# Nanobody edits against a YdhG-like protein from Parapedobacter

Target, a YdhG-like domain-containing protein (possibly a single domain of it): MESAKKTSFNNVDEYLASVADAKQRSILERVRTTIKRTVPDAEETISYQMPAYRYHGILLYFAAWKNHWGLYPASNSIKETFRDELAHYKQTKGAIQFPWDDPFPDALLIKLIKKRVEENRTATQVNGAANFKTKK

Starting nanobody: QLQLVESGGGLVQAGGSLRLSCTASGSTYDMGWFRQGPGKEREFVAVILGDAGFTYYVDSVKGRFTISRDNAKNTLYLQMNSLKSEDTAVYYCAADSRSDGDARYWGKGTRVTVSS

Backbone model:
Amino acid sequence: MESAKKTSFNNVDEYLASVADAKQRSILERVRTTIKRTVPDAEETISYQMPAYRYHGILLYFAAWKNHWGLYPASNSIKETFRDELAHYKQTKGAIQFPWDDPFPDALLIKLIKKRVEENRTATQVNGAANFKTKK
Amino acid sequence: QLQLVESGGGLVQAGGSLRLSCTASGSTYDMGWFRQGPGKEREFVAVILGDAGFTYYVDSVKGRFTISRDNAKNTLYLQMNSLKSEDTAVYYCAADSRSDGDARYWGKGTRVTVSS
């Protein structure tokens, strides 16, 4: 069994520093950079002990595991929309698993991020009569 | 204002079980459980993410605790099995509001005491 990870991080830099394997850190930094370039206005934070991004709501999380990095949430709509592109990745409830040794999925990752942006905008329009910007 | 009300805490013998509930007054996205033991800082326990339902647990509770939610009832659950004295804490429900900039709201907590 793997030992317990550090359970508290103040920011994504601390999270990445906790990943011992340099190749894995580099891959995760590339995930981070891709999110920031695709959605420059997204807020980067740590939520539920994972790197998290907010843009009209929770946009996505990513995390490092032993044999893969994961991207969350992976809605049924995402899995249906990108069925062919996701066919060889392991998919679990709400998650897509990307093996460390696969080629980095640049184009697919950008598409997934953009789909999450659209999902957030649709949910905000349906649920968000109250303005998110009006905190006193 | 999103309101969260926890219930189900109590005194239980080591090895026993409890089920915590948290009812939200409005629409939520991610929901989770945190706990604060005597003299300790609040720590993460478990989360269930959005509609997709991905769950994640701190290692010390993995295999013993199960997080779930019933969206029709706006209710989050934590089934706690094989309880240990180290699980003694006030358990707090957390939720991210869909309608309020993903502001995180907290319940007032429910106390769990595990006696040896």
């Amino acid at each position: 069994m793997e030992s317990a990870k550090k359970t508290s991080f103040n920011n994504v830099d601390e999270y990445l520093a906790s990943v011992a394997d340099a190749k894995q850190r580099s891959i995760l930094e590339r995930v981070r950079t891709t999110i920031k370039r695709t959605v420059p206005d997204a807020e980067e934070t740590i939520s539920y002990q994972m790197p998290a991004y907010r843009y009209h709501g929770i946009l996505l999380y990513f995390a490092a595991w032993k044999n893969h990095w994961g991207l969350y949430p992976a809605s049924n709509s995402i899995k249906e929309t990108f069925r062919d592109e996701l066919a060889h990745y392991k998919q679990t409830k709400g998650a897509i698993q990307f093996p460390w040794d696969d080629p980095f999925p640049d184009a697919l990752l950008i598409k997934l991020i953009k789909k999450r942006v659209e999902e957030n905008r649709t949910a905000t329009q349906v649920n968000g009569a109250a303005n998110f910007k009006t905190k006193k | 204002q999103l309101q969260l009300v926890e219930s189900g805490g109590g005194l239980v013998q080591a090895g026993g079980s409890l089920r915590l509930s948290c009812t939200a007054s409005g629409s939520t996205y991610d929901m989770g459980w945190f706990r604060q033991g005597p003299g300790k800082e609040r720590e993460f326990v478990a989360v269930i993410l959005g509609d997709a339902g991905f769950t994640y647990y701190v290692d010390s509770v993995k295999g013993r605790f199960t997080i779930s939610r019933d969206n029709a009832k706006n209710t989050l659950y934590l089934q706690m099995n094989s309880l240990k004295s180290e699980d003694t804490a006030v358990y707090y429900c957390a939720a991210d509001s869909r309608s309020d900039g993903d502001a995180r709201y907290w319940g007032k907590g429910t106390r769990v005491t595990v006696s040896s």

The site comprised target strand residues including M50, Y61 and Y72, loop residues including Y48, I58, W65, P73 and G94, and a helical face bearing R116, E119 and N120. All structures and binding outcomes here came from computation, not experiment. Numbering is sequential along each chain and follows no antibody scheme. Residues belong to the binder unless marked as the target's.

## Variant 1: S to G at position 99

Predicted affinity increased with this CDR3 edit, which was carried forward. S99 had only grazed target N127 and F132, whereas G99 formed a backbone-to-backbone hydrogen bond with target I58. Glycine's flexibility may have let the loop approach. The pose shifted, and D30 switched its hydrogen bond from target Y61 to target Y48.

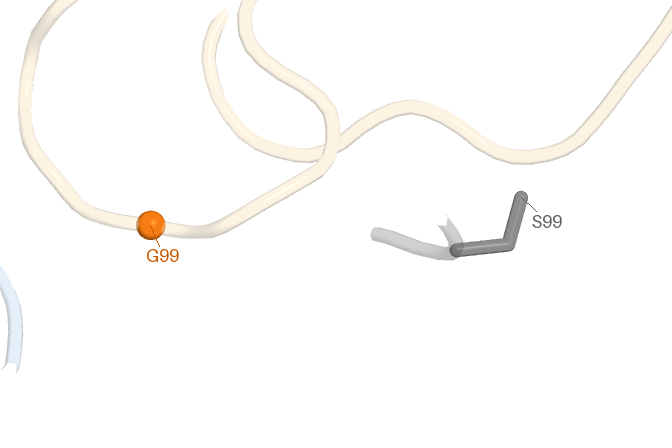
S to G at position 99, with the old binder laid onto the new pose (old side chain gray, new orange; target residues, blue in close-ups, are too distant to appear). Dashes in these pictures mark polar contacts in a single prediction; a bond that most other predictions lack is treated as absent in the text.

## Variant 2: Y to M at position 56

Methionine here, just beyond CDR2, was expected to reduce affinity. Y56 had packed against target M50, A63 and W65, and M56 lost the contact with target A63 as the pose moved. A flat ring probably fills this patch better than a flexible chain. Tyrosine was retained.

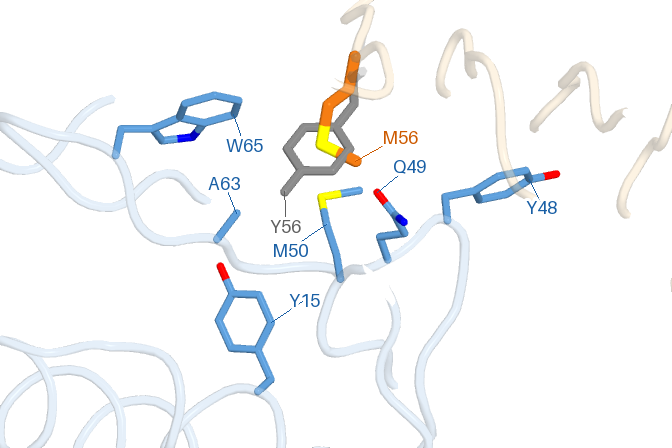
Y to M at position 56, near target M50, A63 and W65.

## Variant 3: L to F at position 49, A to M at 52, F to L at 54, D to G at 96

The predicted effect was strongly negative, and the edits were dropped. In CDR2, L49 had rested against target Y48 and Y61, and F54 against target M50, Y72, G94 and A95. Reshaping both may have spoiled the fit, but no reliable pose emerged and no single edit could be blamed.

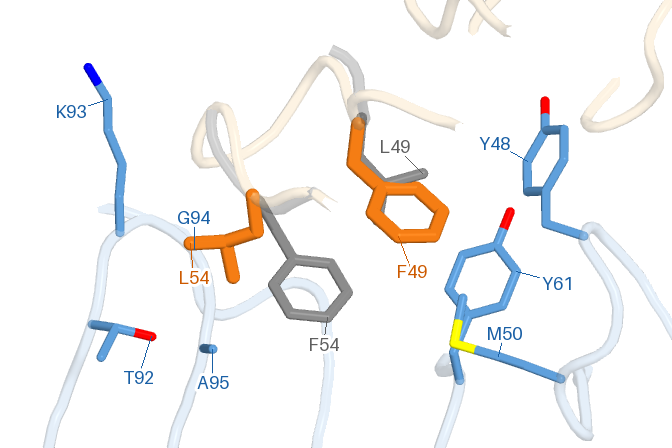
F to L at position 54 and L to F at 49, laid onto the earlier pose near target Y48, M50 and Y61.

## Variant 4: G to P at position 53, D to A at 100

This pair lowered predicted affinity and was not kept. P53 packed against target K93, which glycine had only brushed, and A100 preserved a backbone hydrogen bond to target R54. These contacts did not explain the decline.

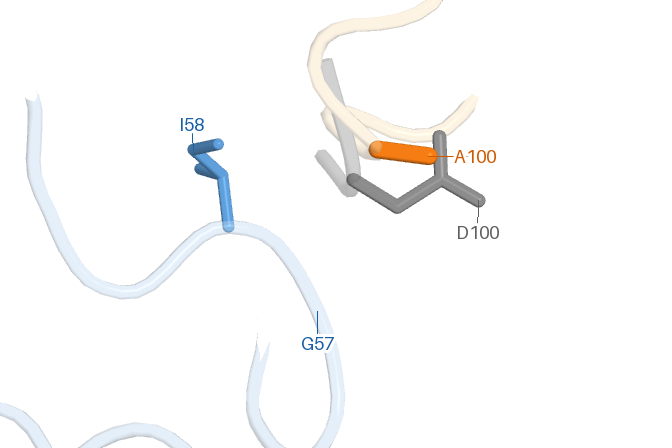
D to A at position 100, beside target G57 and I58.

## Variant 5: A to G at position 52, D to E at 96, D to S at 100, G to F at 101

Together these edits were expected to enhance affinity, giving a new best design so far. Two marginal contacts became substantial: G52 made a backbone-to-backbone hydrogen bond with target G94, and E96 packed against target Y48 and I58, hydrogen-bonding to the tyrosine. S100 lost the backbone bond to target R54, and F101 found no lasting partner.

In the shifted pose, Y29 gained a hydrogen bond to target R116, and D30 returned to target Y61. The new bonds plausibly helped, although no edit was tested alone.

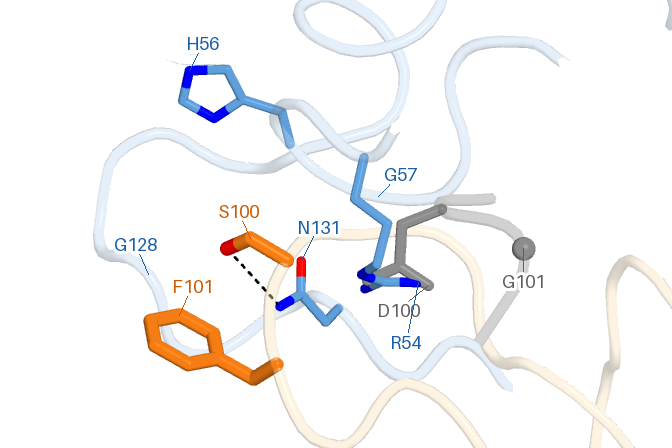
G to F at position 101 and D to S at 100, with the old binder laid onto the new pose near target R54, H56 and G57.

## Variant 6: D to S at position 51, F to Y at 101

Predicted affinity decreased, so neither edit was kept. D51, in CDR2, had formed a salt bridge with target R116 and packed against target P73 and S75. Serine kept only the proline contact, and R98 lost its hydrogen bonds to target E119 and N120. Position 101 made no steady contact either way, so the missing charge was the likelier cause.

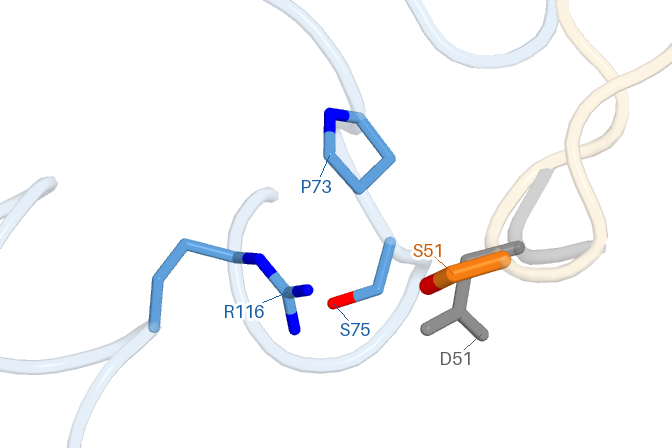
D to S at position 51, with target P73, S75 and R116.

## Variant 7: S to T at position 27, E to V at 96, G to Q at 99, F to D at 101

This set was expected to reduce affinity greatly and was discarded. Valine, short and nonpolar, lost E96's hydrogen bond to target Y48 and most of its packing. Q99 gained a hydrogen bond to target N131 as the pose shifted, apparently too little compensation. Positions 27 and 101 remained without steady partners.

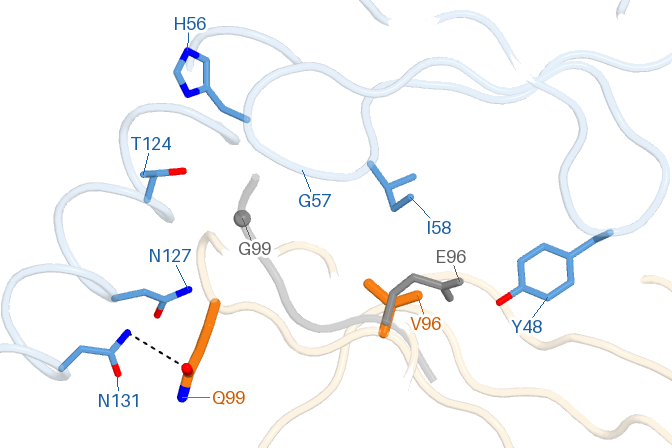
E to V at position 96 and G to Q at 99, with target Y48, I58 and N131.

## Variant 8: D to Y at position 51, G to L at 53, R to K at 98, Y to F at 105

Predicted affinity fell sharply, leaving the best design so far unchanged. The complex could not be modelled with confidence. The edits replaced both D51, the partner of target R116, and R98, which had hydrogen-bonded to target E119 and N120, so a lost hold on the helix is one possible explanation.

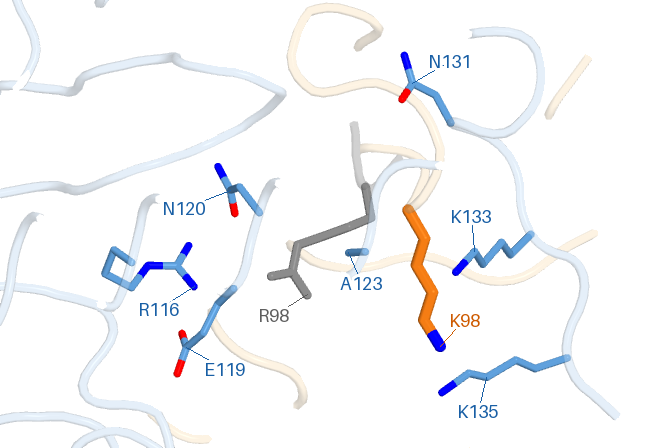
R to K at position 98, laid onto the earlier pose near target R116, E119, N120 and A123.

## Variant 9: F to D at position 54

This single edit had a strongly negative predicted effect and was rejected. F54 had lain against target Y72, G94 and A95, and with aspartate no dependable pose was found. A surface built from an aromatic ring and two small residues probably suits a broad nonpolar partner, whereas burying a carboxylate there would be costly.

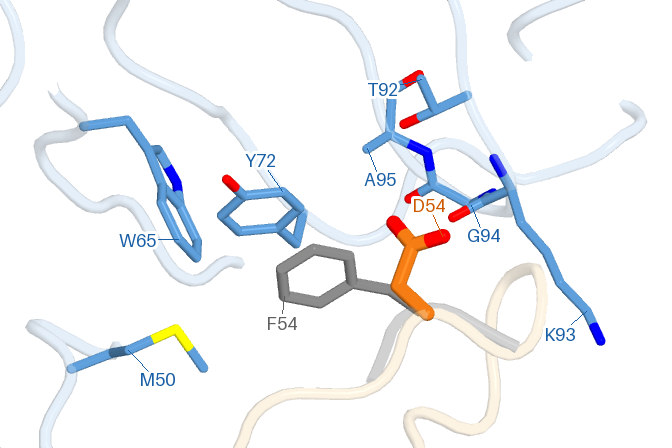
F to D at position 54, laid onto the earlier pose near target Y72, G94 and A95.

## Variant 10: D to V at position 30, V to F at 47, F to K at 54, G to Q at 99

A large decrease in predicted affinity ruled this variant out, and its placement was uncertain. It again put a charge at position 54, while removing the CDR1 carboxylate that had bonded to target Y61 and enlarging V47 beside target Y48. Any of these could have contributed.

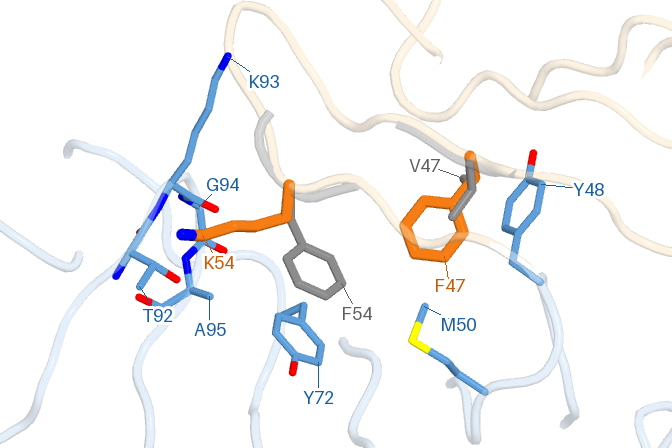
F to K at position 54 and V to F at 47, laid onto the earlier pose near target Y48, Y72 and G94.

## Variant 11: S to M at position 27, V to T at 47

The pair was expected to reduce affinity markedly and was set aside. Position 27 made no steady contact, and framework residue T47 still packed against target Y48. Elsewhere, L49 lost target P73 and R98 lost its bond to the backbone of target E119. Threonine's hydroxyl may suit a nonpolar contact poorly, but the contacts only partly explained so large a drop.

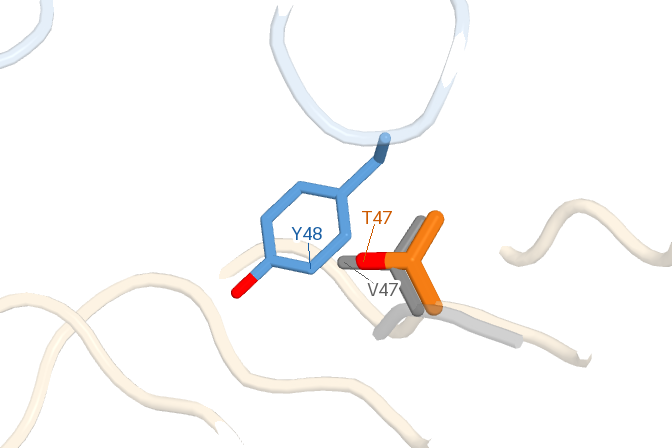
V to T at position 47, beside target Y48.

## Variant 12: D to L at position 30, M to Y at 31, A to V at 94, G to H at 99

The predicted effect was strongly negative, and none of the four was retained. Leucine could not reproduce D30's hydrogen bond to target Y61, and larger residues at 31 and 94 may have crowded the nanobody's fold. Without a trustworthy pose, both explanations remained tentative.

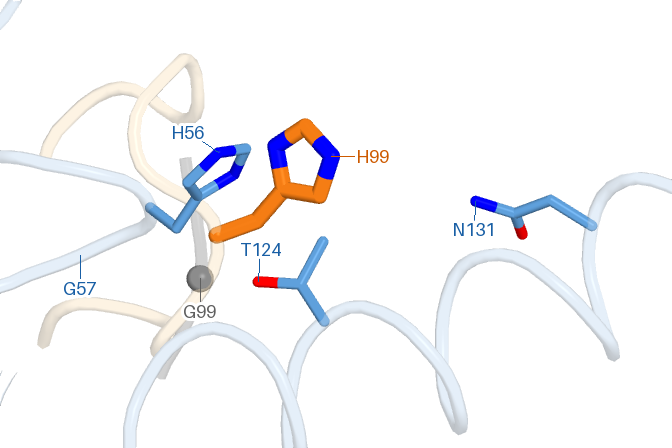
G to H at position 99, laid onto the earlier pose near target H56, G57 and T124.

## Variant 13: L to I at position 49, R to N at 98

Predicted affinity decreased steeply, and both edits were dropped. I49 preserved packing against target Y61 and P73. The shorter N98 merely skimmed the helix, where arginine had hydrogen-bonded to target E119 and N120 and packed against target A123. D51 also lost its salt bridge, although E96 gained one with target R54. The contacts pointed to position 98 without isolating it.

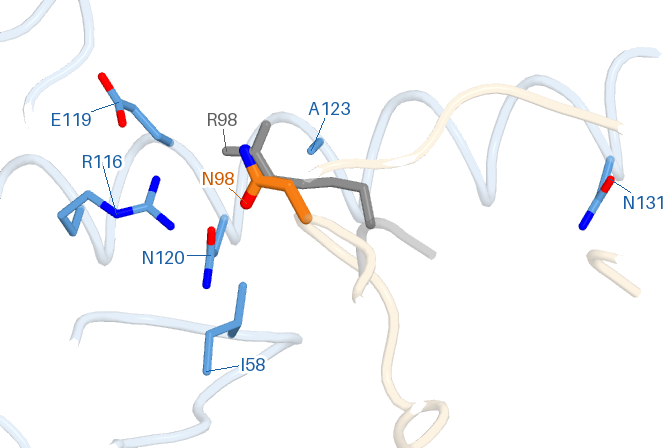
R to N at position 98, with target R116, E119, N120 and A123.

## Variant 14: D to Y at position 51

Tyrosine alone was expected to reduce affinity greatly, so aspartate stayed. Y51 still packed against target P73 and S75 but could not form the salt bridge with target R116, and L49 and R98 lost contacts too. Alongside the serine in variant 6, this suggested that the position needs negative charge as well as packing.

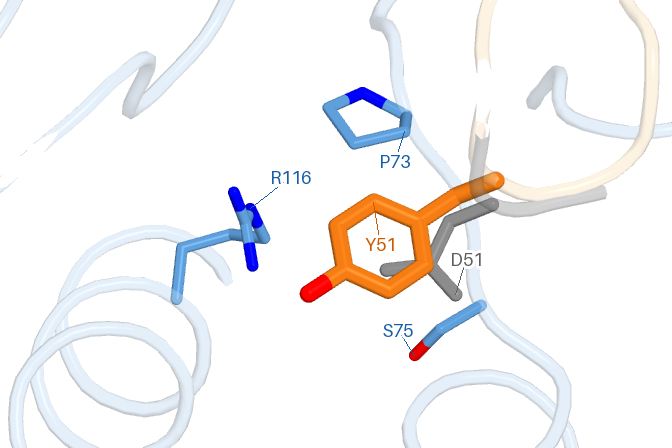
D to Y at position 51, with target P73, S75 and R116.

## Variant 15: E to D at position 96, G to R at 99

The predicted effect was positive, and both edits were carried forward. The restored D96 kept glutamate's hydrogen bond to target Y48 and its packing against target Y48 and I58, while R99 only brushed target G57. F54 gained contact with target W65, and R98 exchanged its bond to the backbone of target E119 for a backbone-to-backbone bond with target I58. The benefit may therefore have come indirectly, through a resettling of CDR3.

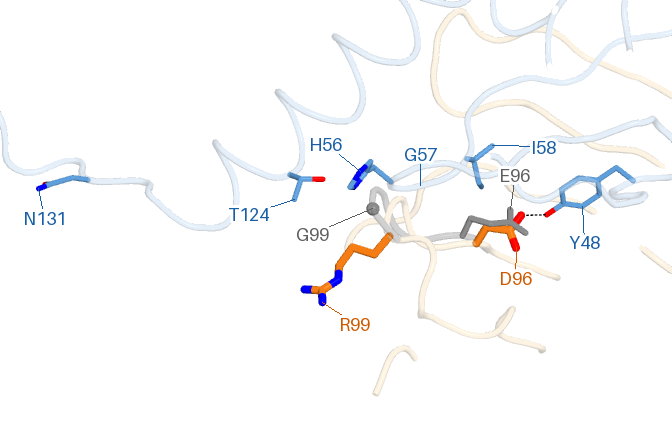
E to D at position 96 and G to R at 99, with target Y48, G57 and I58.

## Variant 16: D to I at position 30, V to I at 47, D to H at 51, D to G at 96

Predicted affinity dropped far below that of the best design so far, and the edits were discarded. I30 and I47 packed against target Y48, but H51 and G96 made no steady contact. The three aspartates' bonds to target Y61, R116 and Y48 all disappeared, and nonpolar packing apparently could not replace them.

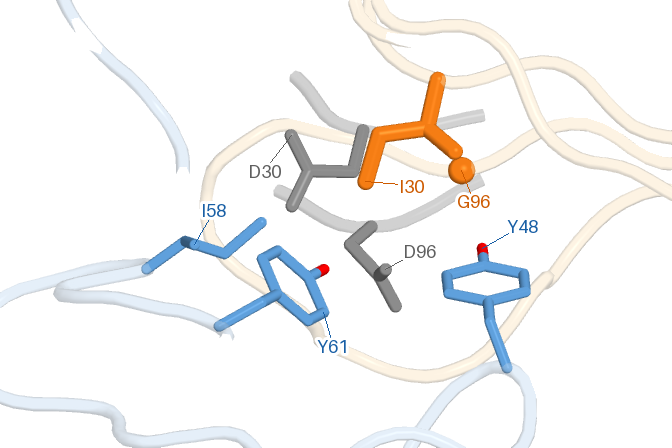
D to I at position 30 and D to G at 96, with target Y48, I58 and Y61.

## Final design and target preferences

Variant 15 was the best overall, with a confidently modelled interface and far higher predicted affinity than the start. Its net edits were A to G at position 52, S to R at 99, D to S at 100 and G to F at 101.

Final nanobody: QLQLVESGGGLVQAGGSLRLSCTASGSTYDMGWFRQGPGKEREFVAVILGDGGFTYYVDSVKGRFTISRDNAKNTLYLQMNSLKSEDTAVYYCAADSRRSFDARYWGKGTRVTVSS

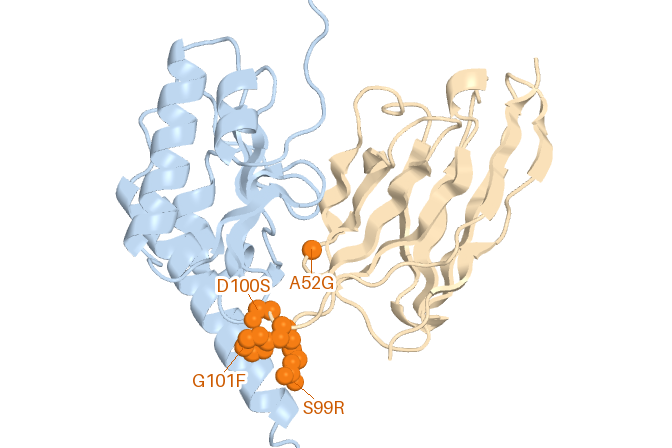
The final complex, with the target pale blue, the binder pale orange and side chains that differ from the start as orange spheres.

The predictions favored aromatic and nonpolar packing: F54 against target Y72, G94 and A95, Y56 against target M50 and W65, and V47 against target Y48, which the unedited F34 and F44 also contacted. Around these, they favored specific polar partners: D30 for target Y61, D51 for target R116, an acidic residue at 96 for target Y48, and the long R98 for target N120 and A123. Glycine at 52 allowed a backbone bond with target G94, although its contribution was never isolated.

The clearest things to avoid, each from a single edit, were aspartate at 54, tyrosine at 51 and, less severely, methionine at 56. Combined edits also argued against a polar residue at 47, a shorter one at 98, and nonpolar replacements at 30 or 96.